Student: What surface of the target does the binder cover?

Tutor: A mostly helical patch, with adjoining loops, on a DUF4248 domain-containing protein from Bacteroides. The binder is an antibody Fv. All the structures and outcomes we discuss are computed predictions, with no assay behind them.

Student: The target sequence is: MITTTEEPAFLIRSYGKGELAALYLPHLHPRSALASFNDWIGRFPGLGTALQQAGLAANARRYTPAQVKLIVGALGEP

The starting Fv is: VH: QVQLQQSGPELVRPGASVKMSCKASGYAFDDGFDHWVKQRPGQALEWIGMIFPEFGSTTLNQKFRGKATLNVDKSSNTAYMQLSSLTSEDSAVYYCARPKTKRTYWGQGTTLTVSS VL: DIQMTQSPASLSASVGETVTITCRASENADLSPTWYQQKQGKSPQLLVYNTHNLAEGVPSRFSGSGSGTQFSLKINSLQPEDFGGYFCQHADDKNITFGGGTKLEVK

Backbone model:
Amino acid sequence: MITTTEEPAFLIRSYGKGELAALYLPHLHPRSALASFNDWIGRFPGLGTALQQAGLAANARRYTPAQVKLIVGALGEP
Amino acid sequence: QVQLQQSGPELVRPGASVKMSCKASGYAFDDGFDHWVKQRPGQALEWIGMIFPEFGSTTLNQKFRGKATLNVDKSSNTAYMQLSSLTSEDSAVYYCARPKTKRTYWGQGTTLTVSS
Amino acid sequence: DIQMTQSPASLSASVGETVTITCRASENADLSPTWYQQKQGKSPQLLVYNTHNLAEGVPSRFSGSGSGTQFSLKINSLQPEDFGGYFCQHADDKNITFGGGTKLEVK
């Protein structure tokens, strides 16, 4: 669903992994945020499998828009 | 706006199977996970599992393996859950849910009563 | 699996009071825990996600906090509509688990 609001909305687009982690975990140092975010994604039931099916390579440094949509669908918007 | 409409109440005998549905309306059916949750009267929520309709990817709570089966029909925007080998312990309200943005959409619940 | 131990199970309070509900995770849950409100006979409603982020439409008198293994939901200046059930939630790669719940009743 595309929602237009009075407040700035989170945009579905490509993000760097660290970039997205910082949006979800803004109070952590960047390295800690990325590590915690990777752990959170790896622990969410089915999310890792869905990301792999959407083309996420093991060594990727970015998420595609489709992969961001999956993450947001599972975890909620940052 | 996503709305989730669940199928009506079910009264079934022990040993039977039941299939309940959760029909989504709105633009975003394919961009989230459909979750299923059990709640016995006066008790906490218990997660059954989830399915991502776009790929058919599913994850079940280990306690419900062999009990619950999740499916989707993308053409009708409907998720299904089948419960098998019913016992009185399966009597509960069952919810479907879709987390979105800063809110979670919930169905109204389907009451299942398993009675001799 | 991470288990969520919620306390108290039952809590009586008056309108205007401040209450705190806690959840302890059996192992490090980082900042992932979520809080729900559920009125009797109704579907749950999201209150707080990722420990401290308020869901859409949730009044600012609600706040979440914590990290690691200890998490709290605080409700400042209780209103009549705040009485009901509250649950914490955690997810991992195998399961989503809910706390046992807290029934918040008017004194």
């Amino acid at each position: 669903m595309i929602t237009t609001t009075e407040e700035p909305a989170f945009l579905i687009r490509s993000y760097g992994k660290g970039e997205l982690a910082a949006l979800y975990l803004p109070h952590l140092h960047p390295r800690s945020a990325l590590a915690s975010f990777n752990d959170w994604i790896g622990r969410f039931p089915g999310l890792g499998t869905a990301l792999q099916q959407a083309g996420l390579a093991a060594n990727a440094r970015r998420y595609t828009p489709a992969q961001v949509k999956l993450i947001v669908g599972a975890l909620g918007e940052p | 706006q996503v709305q989730l409409q669940q199928s009506g109440p079910e009264l079934v005998r022990p040993g039977a199977s039941v299939k309940m549905s959760c029909k989504a309306s709105g633009y975003a059916f394919d961009d989230g996970f459909d979750h299923w949750v059990k709640q016995r009267p006066g008790q906490a929520l218990e997660w059954i599992g989830m399915i991502f309709p776009e790929f058919g990817s599913t994850t079940l709570n280990q306690k419900f393996r062999g009990k619950a089966t999740l499916n989707v029909d993308k053409s009708s925007n409907t998720a299904y859950m089948q419960l098998s080998s019913l016992t009185s312990e399966d009597s509960a309200v069952y919810y479907c849910a879709r987390p979105k943005t800063k809110r979670t959409y919930w169905g109204q619940g389907t009451t299942l009563t398993v009675s001799s | 699996d991470i288990q969520m131990t919620q306390s108290p199970a039952s809590l009586s309070a008056s309108v205007g009071e401040t209450v705190t509900i806690t959840c302890r995770a059996s192992e490090n849950a980082d900042l992932s825990p979520t809080w729900y409100q559920q009125k009797q006979g109704k579907s749950p409603q999201l209150l707080v996600y990722n420990t401290h982020n308020l869901a859409e439409g949730v009044p600012s008198r609600f706040s979440g906090s914590g990290s690691g293994t200890q998490f709290s939901l605080k409700i400042n200046s209780l209103q009549p509509e705040d009485f009901g059930g509250y649950f914490c939630q955690h997810a991992d790669d195998k399961n989503i688990t809910f706390g046992g719940g807290t029934k918040l009743e008017v004194k």

How do we name residues?

Tutor: H: and L: mark the binder's heavy and light chains, each numbered sequentially, and target residues have no prefix. Each trial is compared with the template, the best design so far.

Student: The first trial is H:F55E, in CDR-H2, where the phenylalanine rests against A54 and L70. Does it hurt or help predicted binding?

Tutor: It hurts. The glutamate cannot be placed with confidence, so its contacts are unknown. A charged group is probably a poor substitute for a ring on these nonpolar side chains.

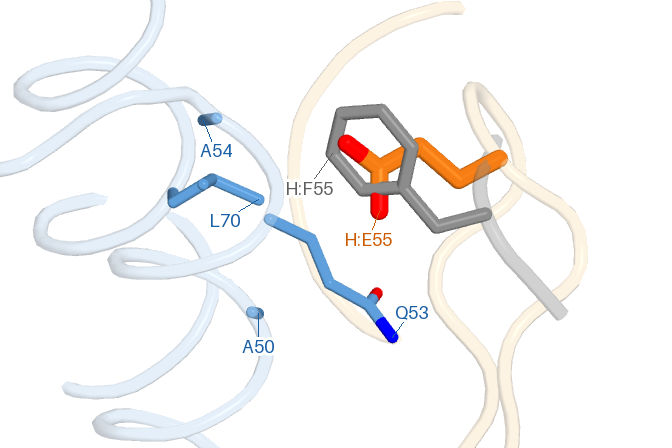
H:F55E near A50, Q53, A54 and L70, with the old side chain gray, the new one orange and target residues blue. Each close-up shows one of several predicted models, with close polar atoms joined by dashes; the text goes by what most predictions agree on, which may be fewer bonds.

Student: Next come L:S32N in CDR-L1 and L:D92S in CDR-L3. L:S32 has no consistent contact, while L:D92 pairs backbone to backbone with R43. True or false: together they would favor binding.

Tutor: True, the predicted gain is large, and this becomes the template. L:N32 lies against W40, and L:S92 hydrogen-bonds to R43. The binder also repositions, so that H:K102 forms a salt bridge with E77 and L:Y49 meets G76. That broader fit may explain the gain, but this trial cannot divide the credit.

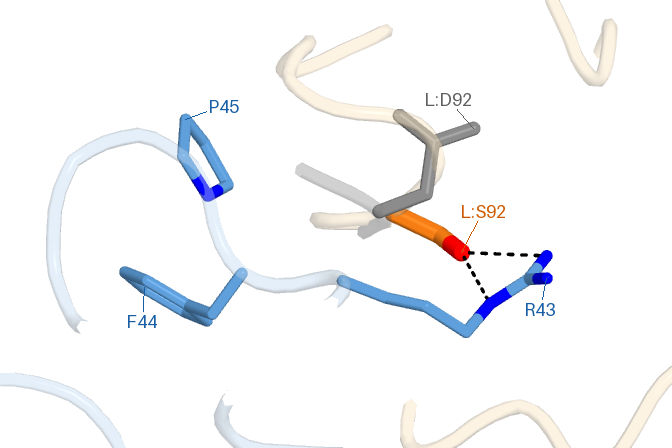
L:D92S with R43, F44 and P45.

Student: In CDR-H1, H:D31 now lies against K69. Is H:D31S a neutral change?

Tutor: No, it is predicted to be detrimental. Serine keeps no lasting contact, and the backbone bond between L:D93 and R43 disappears. A negative charge near the lysine may be useful.

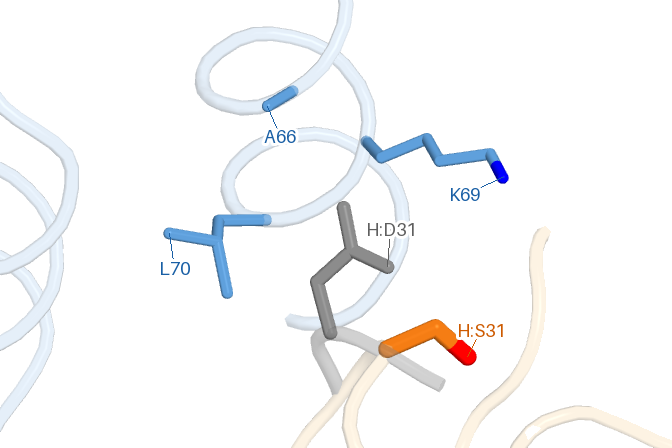
H:D31S with A66, K69 and L70.

Student: L:A91, in CDR-L3, touches F44. What is the binding outcome of L:A91F?

Tutor: A predicted improvement, which we carry forward. The ring contacts W40, R43, F44 and L75, apparently filling a largely hydrophobic space that alanine leaves open. H:M50 meets F44, H:T59 meets P45, and the L:A29 backbone bonds to R43. These seem to outweigh losing L:N50's contact with W40 and L:D93's backbone bond and salt bridge to R43.

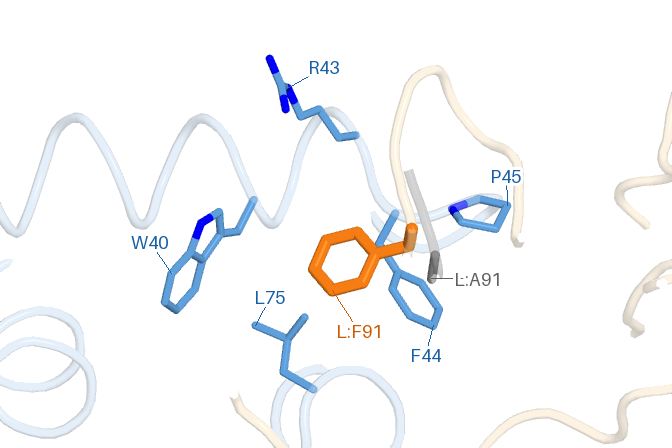
L:A91F with W40, R43, F44, P45 and L75.

Student: Now L:A29I with L:F91S, changing that backbone-bonded alanine and the ring you just described. Does the pair hurt or help?

Tutor: It hurts predicted binding badly. L:S91 reaches only F44, L:I29 loses its hold on R43, and L:D30 loses hydrogen bonds to S36 and W40. The L:N50 and L:D93 contacts return without rescuing it. Given the previous trial, I suspect the missing ring, though the isoleucine may contribute.

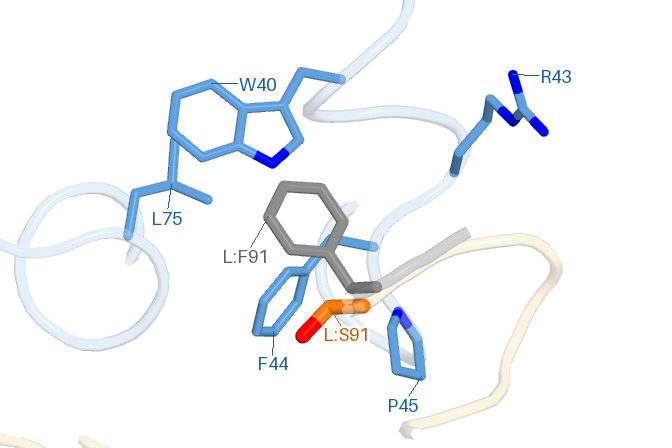
L:F91S with W40, R43, F44, P45 and L75.

Student: Take H:F55L with L:Y49H. H:F55 now rests on Q53 and A54. The framework residue L:Y49 covers G76 and E77 and hydrogen-bonds to the E77 backbone. True or false: this pair would favor binding.

Tutor: False; it is expected to disfavor binding. Histidine preserves the tyrosine's contacts, while leucine keeps Q53 but lets go of A54. That points toward H:F55L, although neither replacement is tested alone.

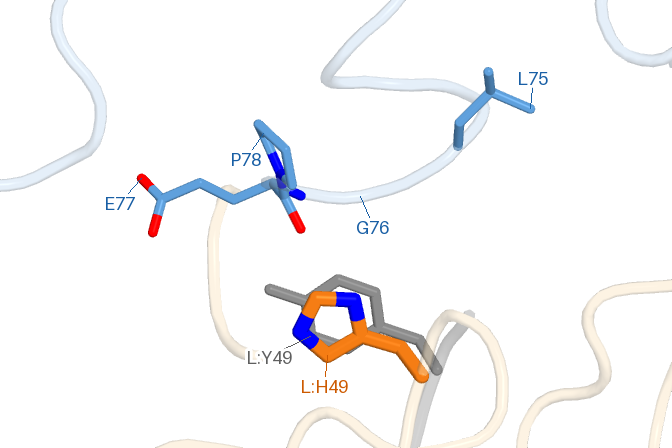
L:Y49H with L75, G76, E77 and P78.

Student: L:Y49F removes just the hydroxyl from that tyrosine beside G76 and E77. Is it neutral?

Tutor: Yes, neutral in the prediction, so the tyrosine stays. The ring still covers both residues, but the hydrogen bond goes. Elsewhere, H:T101 meets V72 and L:N50 meets Y24, while H:M50 leaves F44. The bond appears dispensable, or these adjustments offset it.

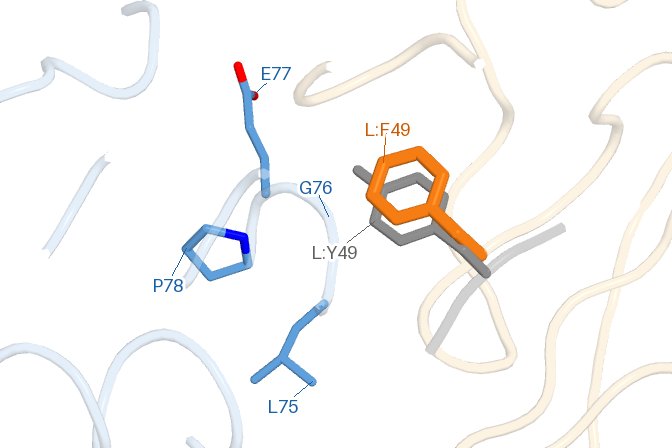
L:Y49F with L75, G76, E77 and P78.

Student: Back to the aspartate against K69. What is the outcome of H:D31E?

Tutor: No meaningful shift is predicted, and we keep aspartate. Glutamate only grazes K69, yet it is tolerated where serine is not. I infer that the charge matters more than a snug fit.

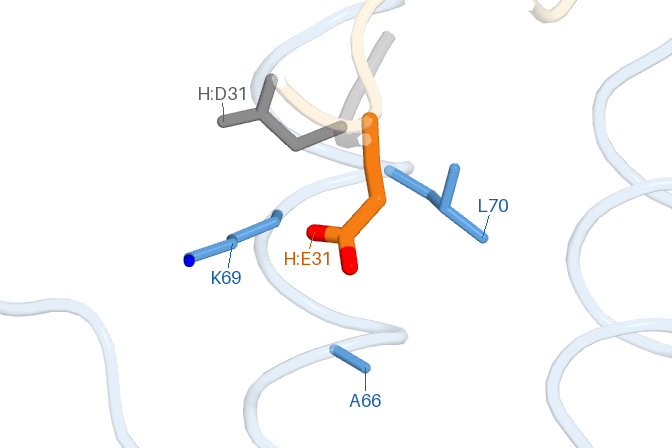
H:D31E with A66, K69 and L70.

Student: L:N32 lies against W40. Does restoring serine with L:N32S hurt or help?

Tutor: Neither, by the prediction, and asparagine stays. Serine now touches W40 too, while H:T101 gains V72 and H:M50 loses F44. This suggests the earlier large gain owes more to L:D92S, though the template has changed since then.

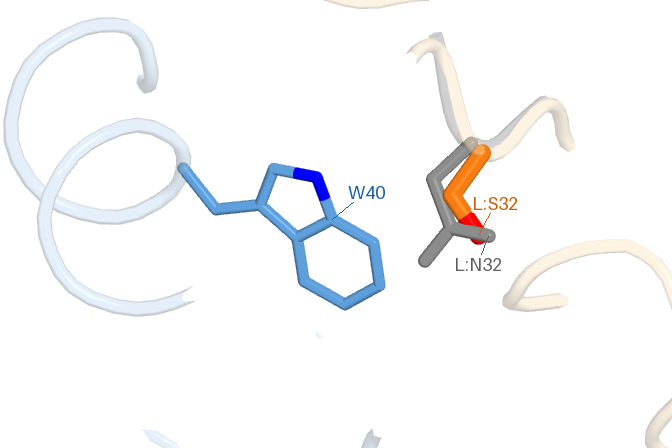
L:N32S with W40.

Student: L:D30, in CDR-L1, hydrogen-bonds to S36, bonds through its backbone to W40, and sits near the like-charged D39. True or false: L:D30K would favor binding.

Tutor: False; predicted binding is essentially unaffected, and the template stands. Lysine keeps the backbone bond and removes the like-charge pairing, but loses the S36 bond. Those effects may cancel.

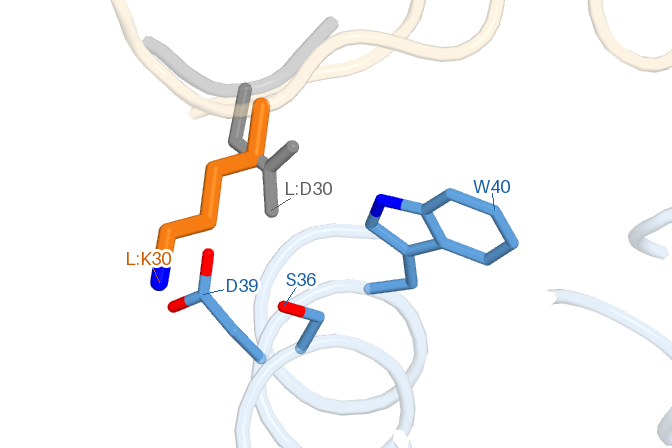
L:D30K with S36, D39 and W40.

Student: H:T101, in CDR-H3, sits against E77. Is H:T101N neutral?

Tutor: No, it is predicted to be beneficial, and it joins the template. Asparagine only brushes G76 and E77, while L:N50 gains contact with Y24. That contact also appears with the neutral L:Y49F, so the contacts don't really explain this gain.

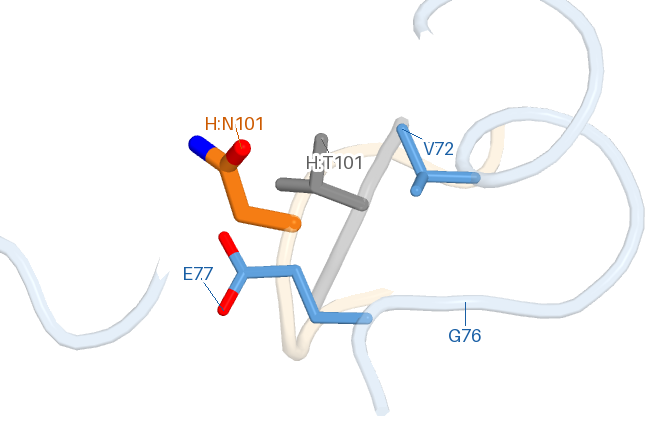
H:T101N with V72, G76 and E77.

Student: H:F55 still rests on Q53 and A54. What is the outcome of H:F55N?

Tutor: A reduction in predicted binding. Asparagine just skims Q53 and misses A54. It is uncharged, so lost nonpolar coverage looks like a sufficient explanation.

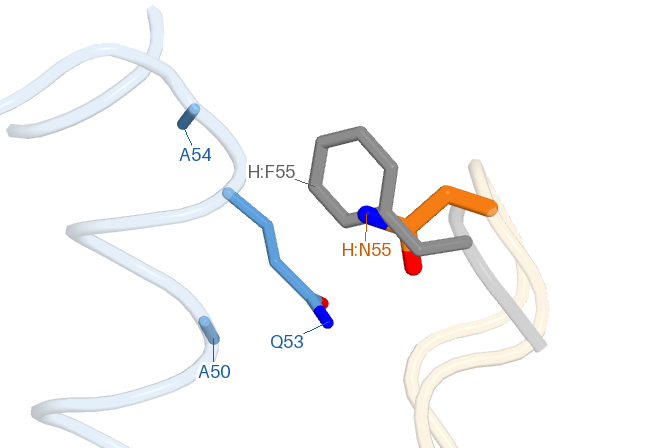
H:F55N with A50, Q53 and A54.

Student: And H:F55E on the present template, again replacing the ring on Q53 and A54? Does it hurt or help?

Tutor: It hurts in this prediction too. Glutamate settles against Q53 but not A54, and L:N50 loses Y24. Leucine, asparagine and glutamate all miss A54, which suggests the broad ring is what spans this spot.

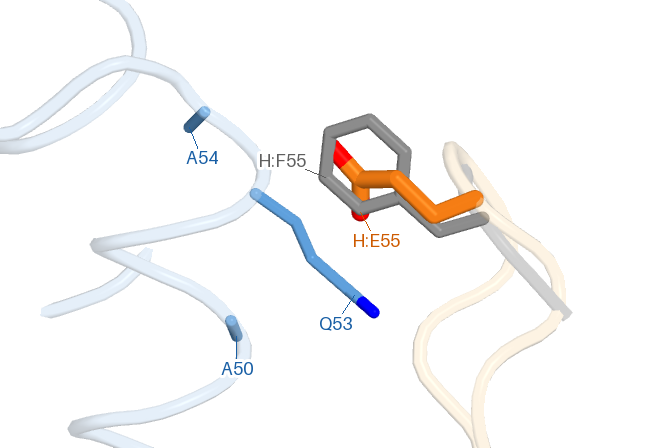
H:F55E with A50, Q53 and A54.

Student: Consider H:D31S with L:L31D in CDR-L1. At this point H:D31 only grazes K69, and L:L31 only grazes R43. True or false: the pair would favor binding.

Tutor: False; it is modelled to disfavor binding. H:S31 brushes K69 and L70, while L:D31 brushes H27 and W40 instead of pairing with R43. L:D30 loses its S36 bond, and L:N50 trades Y24 and its E77 backbone bond for W40. H:D31S is unfavorable alone on an earlier template, so the effect of L:L31D remains uncertain.

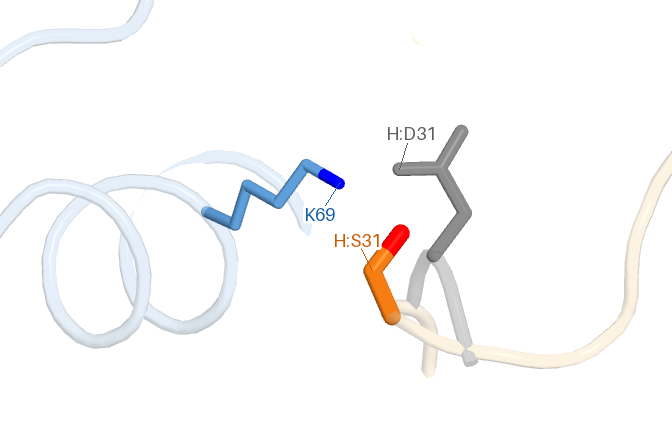
H:D31S with K69.

Student: L:I96, in CDR-L3, lies against F44 and P45. Is L:I96A neutral?

Tutor: No, the prediction is that it's detrimental. Alanine keeps neither contact, and H:F33 loses L70, H:M50 loses F44 and H:T59 loses G46. L:N50 regains W40 and L:D93 its backbone bond to R43, without making up the difference. Isoleucine's bulk probably helps seat both chains around this loop.

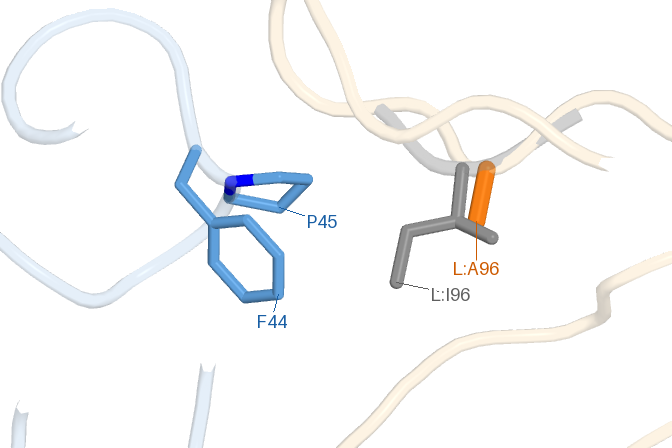
L:I96A with F44 and P45.

Student: Which design is best overall?

Tutor: The one carrying L:S32N, L:D92S, L:A91F and H:T101N. Its predicted binding is far better than the starting design's, and its interface is modelled with confidence. Its sequence is: VH: QVQLQQSGPELVRPGASVKMSCKASGYAFDDGFDHWVKQRPGQALEWIGMIFPEFGSTTLNQKFRGKATLNVDKSSNTAYMQLSSLTSEDSAVYYCARPKNKRTYWGQGTTLTVSS VL: DIQMTQSPASLSASVGETVTITCRASENADLNPTWYQQKQGKSPQLLVYNTHNLAEGVPSRFSGSGSGTQFSLKINSLQPEDFGGYFCQHFSDKNITFGGGTKLEVK

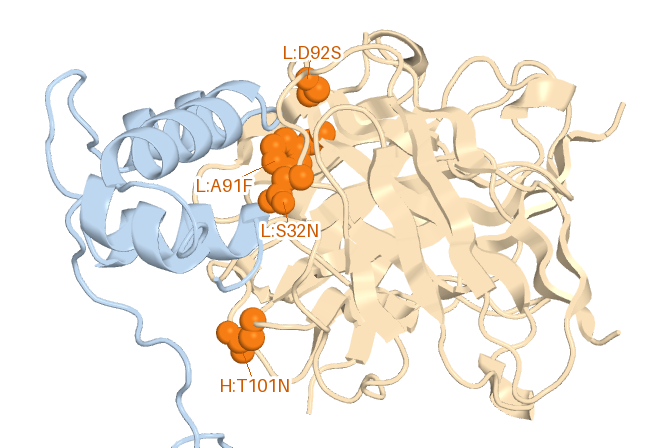
The whole final complex, with the target pale blue, the binder pale orange and side chains that differ from the start as orange spheres.

Student: So what does this target want from a binder?

Tutor: The predictions favor hydrophobic bulk around W40, F44, P45 and L75: an aromatic ring at L:91 and a large aliphatic side chain at L:96. H:W47, H:M50 and H:T59 also cover P45, and H:F33 covers L70, G73 and A74, though none of these is varied. Over Q53 and A54, phenylalanine at H:55 fares best.

Around that core, they favor an acidic residue at H:31 near K69, asparagine over threonine at H:101, and probably serine at L:92 to hydrogen-bond with R43. There is latitude for serine at L:32, lysine at L:30 and phenylalanine at L:49. They argue against shrinking L:91 or L:96, removing the charge at H:31, or putting a polar side chain in place of the H:55 ring.